# Designing a minibinder for a YpoC-like domain-containing protein

Target, a YpoC-like domain-containing protein from Bacillaceae: MQRLINLPGSFKVEPFFRKDELTIPLNSAATAEEMIKANPFYFDICFKANVPIDFHPWKNPELSIPILIDEWQSIKETIKSGISSNTRKADKAEMVKGISILICMIHWSNETPVLHLDLEPSDFTAFAAKPFNPSERLMYVLLKPEQYHSFIQLDQLIEETVKQYHKKRAMSSRNK

Starting binder: SEEEERQEEFEFFLRLIKRRIEDIRETDDPDDAKDLFDKSMADIDHLLFHGDEDTKRRARALKRQLKKAYREAKRRLAQ

Structure prediction before any mutation:
Amino acid sequence: MQRLINLPGSFKVEPFFRKDELTIPLNSAATAEEMIKANPFYFDICFKANVPIDFHPWKNPELSIPILIDEWQSIKETIKSGISSNTRKADKAEMVKGISILICMIHWSNETPVLHLDLEPSDFTAFAAKPFNPSERLMYVLLKPEQYHSFIQLDQLIEETVKQYHKKRAMSSRNK
Amino acid sequence: SEEEERQEEFEFFLRLIKRRIEDIRETDDPDDAKDLFDKSMADIDHLLFHGDEDTKRRARALKRQLKKAYREAKRRLAQ
């Protein structure tokens, strides 16, 4: 039996969700990995909407970050395959999935849930694990998602975030 | 237009390289310095191949600044 979760207003930000989008499906039978790969924001949305969840990706980055890395590798191959066409454009839907992964990865690497999608430069100030110049580069990619260089920037942003997460994690283990 | 979009792209890369030069000067991590350098060199090569003469001149000037910043960072970060 499929149930629905009310989509919080703070997530109604294009291109991630339509402004008139009301709900997303609650899927109690799927694994955490399946849900993150289908919709990276699933658990964050549940948290914001006060829907009980047994798994909190931002509290378990050692489990959740590898899922994001794996899904990005799959999406990246799909985008690269599409770029080799005569259009030489990155598929917008796949790029939006990649941007969603980046946003989750930055937040979860800093043990923080995603609470809204209308991000501004100040939203990144407190994060220790983040890519270089995240706000300007993210805004460029969102403005021009189909350009080849937006794909290059997105891949670099994700790779930089992975490196900074591992650095943060290594420093935490050393201090224990 | 396509020309306007291409020029906007070049301006974005020129700004990004300038920012990365500053990040190289400020980082305390030699792996980050090398990564920023390598990415900046790749973007410079792109501008030198595809840019108009003004863009190419600006890219060459940034290449000199980038190499200087990276040499100084390597000395600063050596243990």

All structures and binding effects described here are computed, not measured.

## Design 1

Q: The starting binder is the first working design. Its E9 hydrogen-bonds to target H149, while its R20 hydrogen-bonds to target Q156 and lies near the like-charged R137. What does E9→D/R20→Y do?

A: Predicted affinity decreases, and the working design stays. D9 engages target Y140 and K144, and Y20 hydrogen-bonds to R137 instead of Q156. Losing the Q156 bond may matter, but neither mutation is isolated.

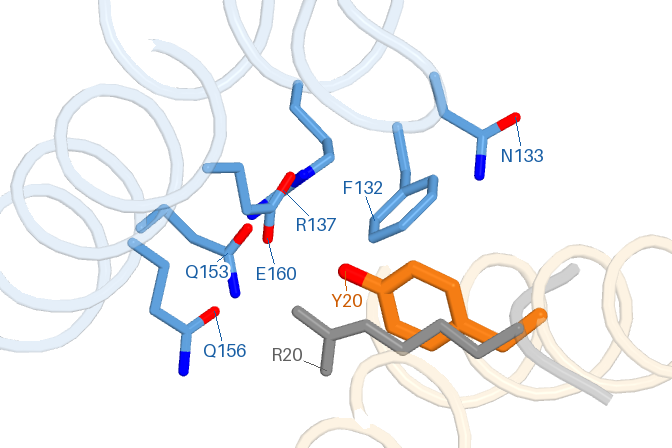
R20→Y near target R137 and Q156, with the old side chain gray, the new one orange and target residues blue. Each close-up shows one of several predicted models, with close polar atoms joined by dashes; some don't hold up in repeat predictions, and the text doesn't count them.

## Design 2

Q: Binder R20 reaches target Q156 beside the positive R137. How does the charge reversal R20→E fare?

A: It is predicted to impair binding greatly and is dropped. E20 only grazes target N133 and forms no salt bridge with R137. Arginine's long reach to Q156 seems to outweigh any repulsion.

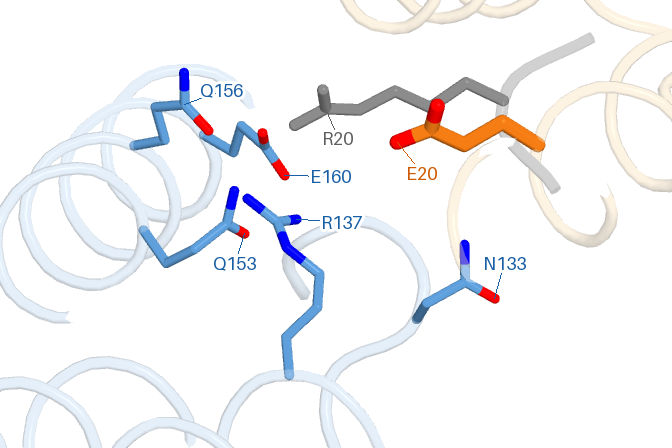
R20→E near target N133, R137 and Q156.

## Design 3

Q: Binder E5 brushes target K144, L16 rests against R137, D23 meets F132, and D35 pairs with K163 near E159 and E160. What follows from E5→D/L16→Y/D23→I/D35→Q?

A: Predicted affinity decreases sharply, so none is kept. The complex cannot be modelled reliably, leaving the cause unclear.

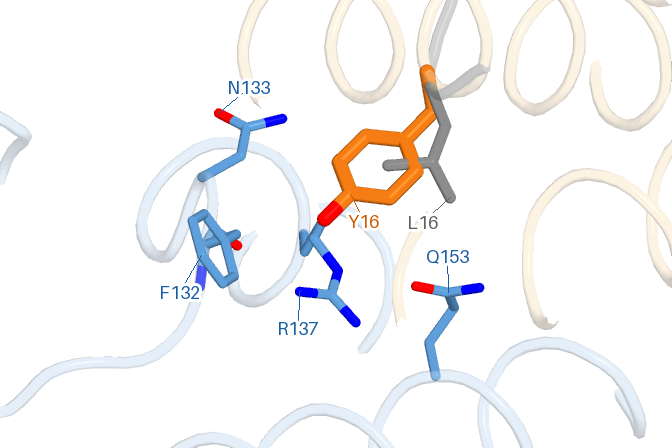
L16→Y, overlaid on the earlier design's pose, near target F132, N133 and R137.

## Design 4

Q: Binder E5 skims target K144, L16 contacts R137, K39 lies along Q156 and pairs with E159 and E160, and D43 grazes Q153. What about E5→K/L16→Y/K39→R/D43→E?

A: The set is predicted to impair binding severely and is discarded. Again, no dependable binding arrangement emerges. Tyrosine at 16, shared with design 3, may be too bulky, though it is not tested alone.

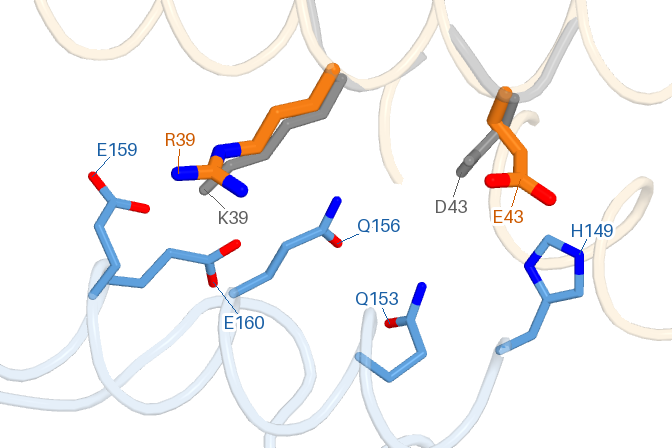
K39→R/D43→E, overlaid on the earlier design's pose, near target Q153, Q156, E159 and E160.

## Design 5

Q: Binder H50, in helix 2, has no lasting contact with the target. What is the effect of H50→N?

A: Predicted affinity increases, and this becomes the working design. N50 also makes no persistent contact, so the contacts do not explain the gain.

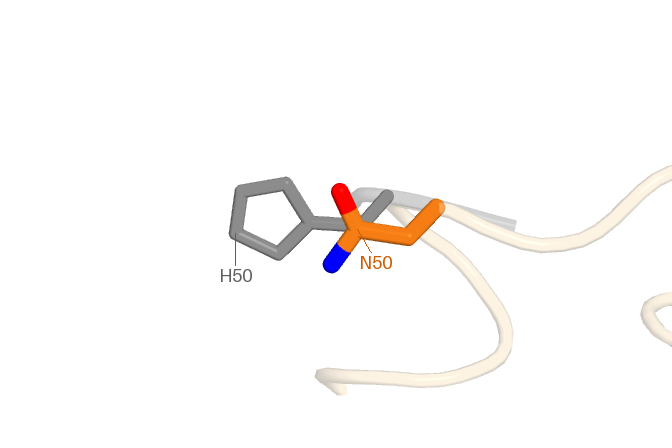
H50→N, with no target residue close enough to draw.

## Design 6

Q: Binder E9 now only brushes target Y140 and H149, while R19 contacts N133 and pairs with E136. How does E9→D/R19→K compare?

A: The pair is predicted to improve binding and is carried forward. D9 forms a salt bridge with target K144 as binder E8 loses its own. K19 keeps the E136 pairing, and binder D35 gains one with target K163. These charge matches may help, but the credit cannot be divided.

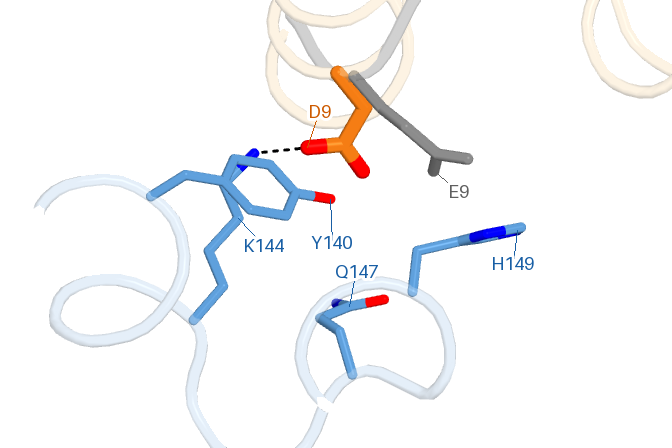
E9→D near target Y140, K144 and H149.

## Design 7

Q: Binder F12 nestles against target E136, R137, Y140 and Q153. D29 and D32 pair with target K167, D32 also meets F132 and Q164, and K39 engages Q156, E159 and E160. What does F12→I/D29→P/D32→E/K39→L do?

A: Predicted affinity decreases steeply, and the working design stands. The binder's placement becomes uncertain. Removing an aromatic ring and charged partners together plausibly costs too much.

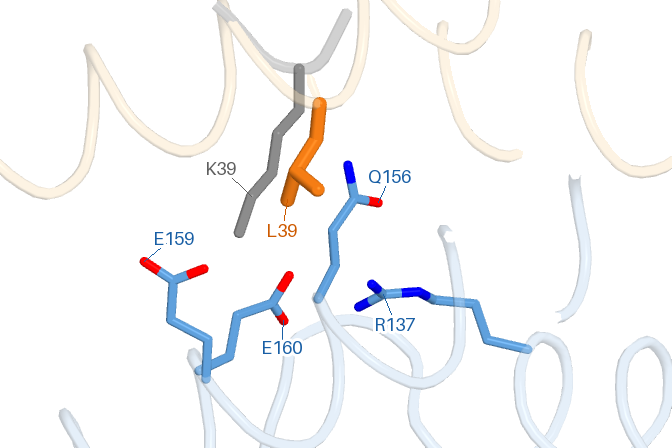
K39→L, overlaid on the earlier design's pose, near target Q156, E159 and E160.

## Design 8

Q: Binder F13 leans on target H149. What happens with F13→L?

A: This is predicted to impair binding and is not adopted. L13 holds no stable target contact, suggesting that the smaller side chain falls short of H149 in this setting.

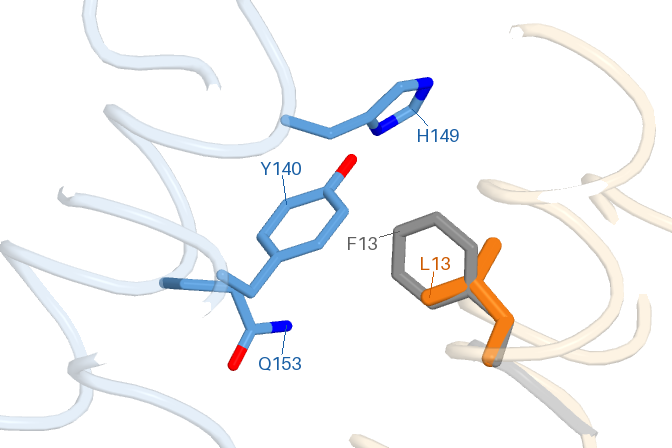
F13→L near target Y140, H149 and Q153.

## Design 9

Q: Binder D9 and K19 form salt bridges with target K144 and E136, respectively. What comes of D9→E/K19→Q?

A: Predicted affinity decreases, so both are set aside. E9 merely skims target Y140, K144 and H149, and neutral Q19 rests on N133. Either lost salt bridge could contribute.

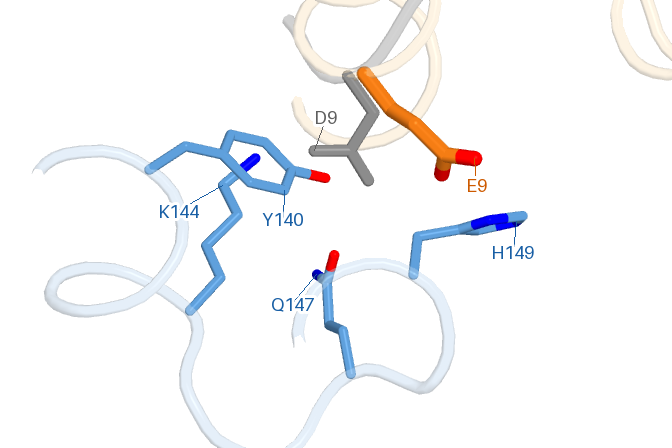
D9→E near target Y140, K144 and H149.

## Design 10

Q: Binder D9 pairs with target K144, F13 touches H149, D23 meets F132, and D54 in helix 3 has no regular partner. How does D9→E/F13→L/D23→N/D54→E fare?

A: Predicted affinity increases, and all four enter the working design. E9 and L13 both contact target H149, while binder E8 regains its K144 salt bridge. N23 keeps F132 and adds a hydrogen bond to N133; E54 still has no steady partner. A neutral amide may suit the F132 patch, though no mutation earns sole credit. The contrast with designs 8 and 9 suggests that context matters.

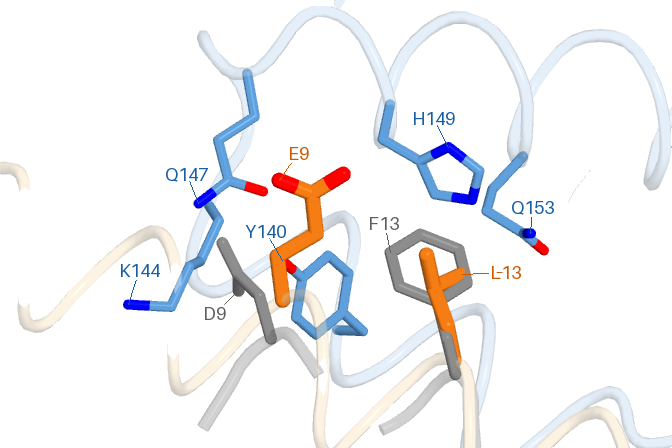
D9→E/F13→L near target Y140, K144 and H149.

## Design 11

Q: Binder E8 lies against target K144 and forms a salt bridge with it. What does E8→L change?

A: Predicted affinity is essentially unchanged, and E8 stays. L8 lightly touches target Y140, L143 and K144. The salt bridge appears dispensable, perhaps because water competes for these charges.

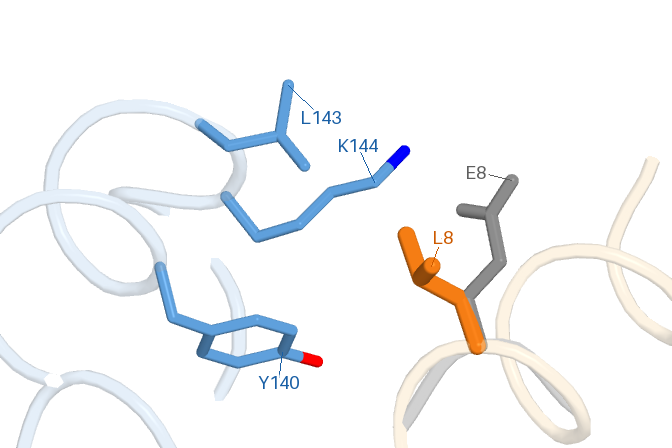
E8→L near target Y140, L143 and K144.

## Design 12

Q: Binder K19 contacts target N133 and pairs with E136. What is the result of K19→A?

A: The mutation is predicted to impair binding and is dropped. A19 scarcely reaches target N133, and binder L16 loses its contact there. Together with design 9, this suggests a preference for a long, positive side chain facing E136.

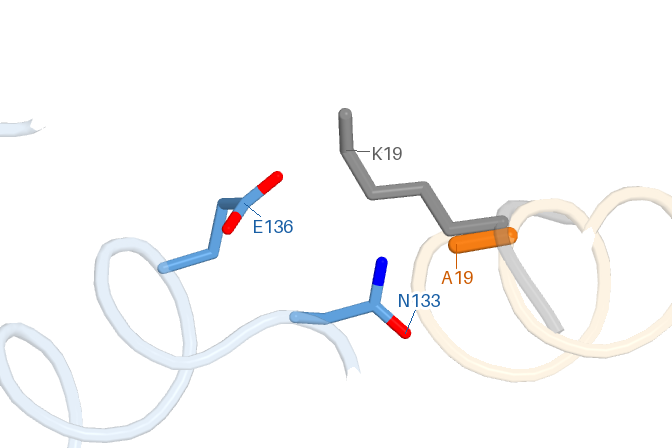
K19→A near target N133 and E136.

## Design 13

Q: Binder E8 pairs with target K144, and L16 sits against N133 and R137. What about E8→Y/L16→E?

A: Predicted affinity decreases greatly, so neither is retained. Y8 contacts target L143. E16 touches F132, hydrogen-bonds to N133 and pairs with R137, but binder N23 loses N133, D32 loses F132 and D35 loses K163. Since position 8 tolerates leucine, a partly buried charge at 16 is the likelier cause, though unproven.

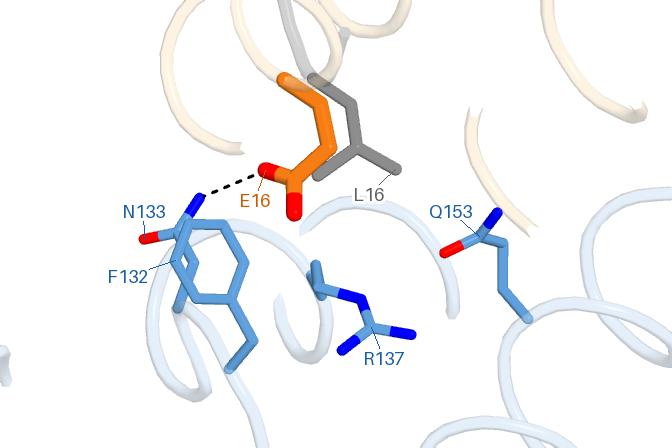
L16→E near target F132, N133 and R137.

## Design 14

Q: Binder D32 touches target F132, hydrogen-bonds to Q164 and pairs with K167. How does D32→Y compare?

A: A large decrease in predicted affinity leaves the working design in place. Y32 only brushes F132 and Q164, and contacts shift as far away as binder E8. The bulky, neutral ring apparently cannot replace aspartate's hydrogen bond and salt bridge.

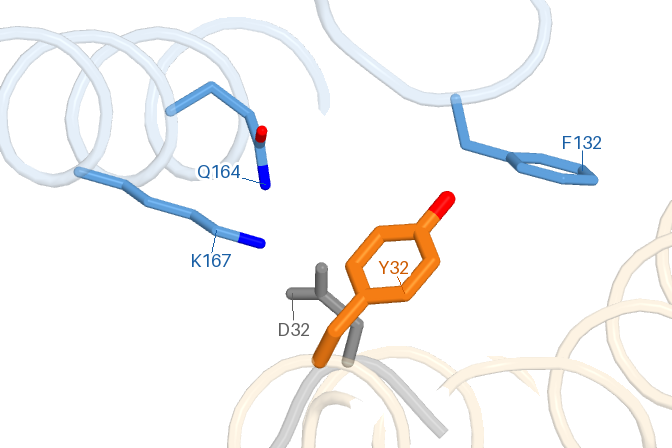
D32→Y near target F132, Q164 and K167.

## Design 15

Q: Binder F12 contacts target R137, Y140 and Q153, L13 meets H149, R20 bonds to Q156, and D35 pairs with K163 near E159 and E160. What does F12→L/L13→A/R20→H/D35→R do?

A: The combination is predicted to impair binding substantially and is discarded. No trustworthy complex emerges. Shrinking several interface side chains may contribute, but individual effects are unknown.

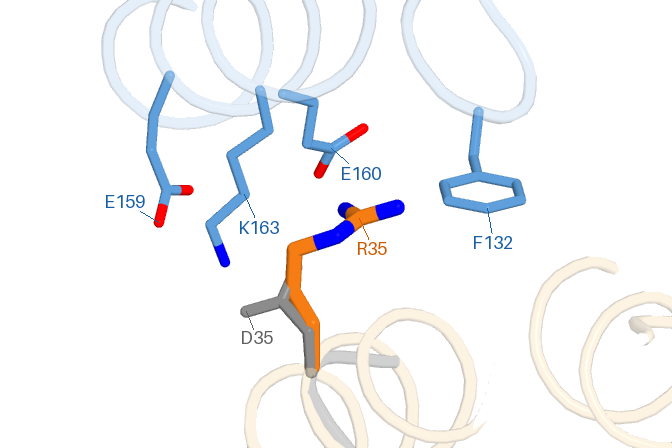
D35→R, overlaid on the earlier design's pose, near target E159, E160 and K163.

## Design 16

Q: Binder E9 and L13 both rest on target H149. What follows from E9→L/L13→I?

A: Predicted affinity holds about level, and the working design stays. Both new residues contact H149, and L9 also reaches target Y140. This patch seems to accept varied side chains.

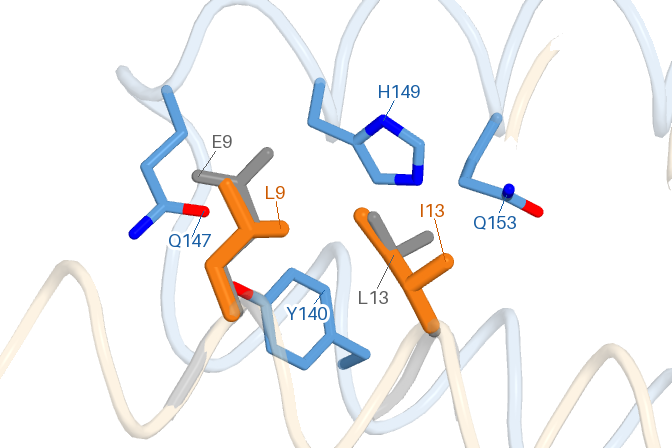
E9→L/L13→I near target Y140 and H149.

## The overall best

Design 10 is the best, with predicted affinity far above the start and a confidently modelled interface. Its net mutations are F13→L/R19→K/D23→N/H50→N/D54→E.

Final binder: SEEEERQEEFEFLLRLIKKRIENIRETDDPDDAKDLFDKSMADIDHLLFNGDEETKRRARALKRQLKKAYREAKRRLAQ

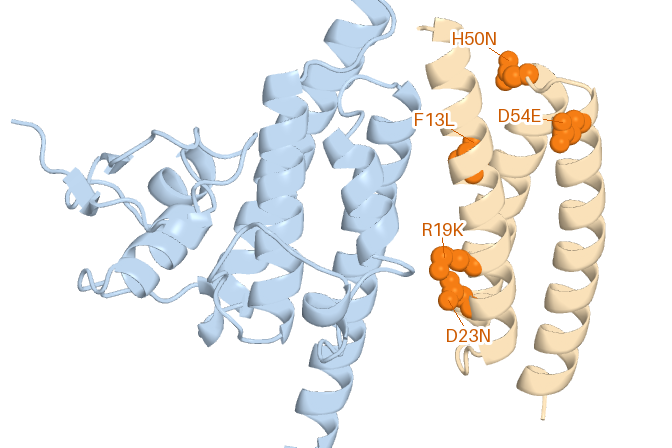
The final complex, with the target pale blue, the binder pale orange and side chains that differ from the start as orange spheres.

## What this target wants from a binder

On binder helix 1, the predictions most clearly favor a long, positive residue at 19 facing target E136, and arginine at 20 reaching Q156. They also favor keeping aromatic F12 against target R137, Y140 and Q153, and nonpolar L16 against N133 and R137, although these change only alongside other mutations. N23 offers an amide to target N133. Binder positions 8 and 9 are more permissive, while 13 appears to need a hydrophobic residue that reaches target H149.

On binder helix 2, the predictions favor small, acidic D32 facing target Q164 and K167. The best design also matches binder D35 with target K163, K39 with E159 and E160, L36 with F132, and the loop residue D29 with K167, though none is tested alone.

The predictions argue against acid at binder position 20, alanine at 19 and tyrosine at 32, and less certainly against bulk or charge at 16. A new salt bridge, or relief from a like-charged neighbor, does not by itself ensure higher predicted affinity.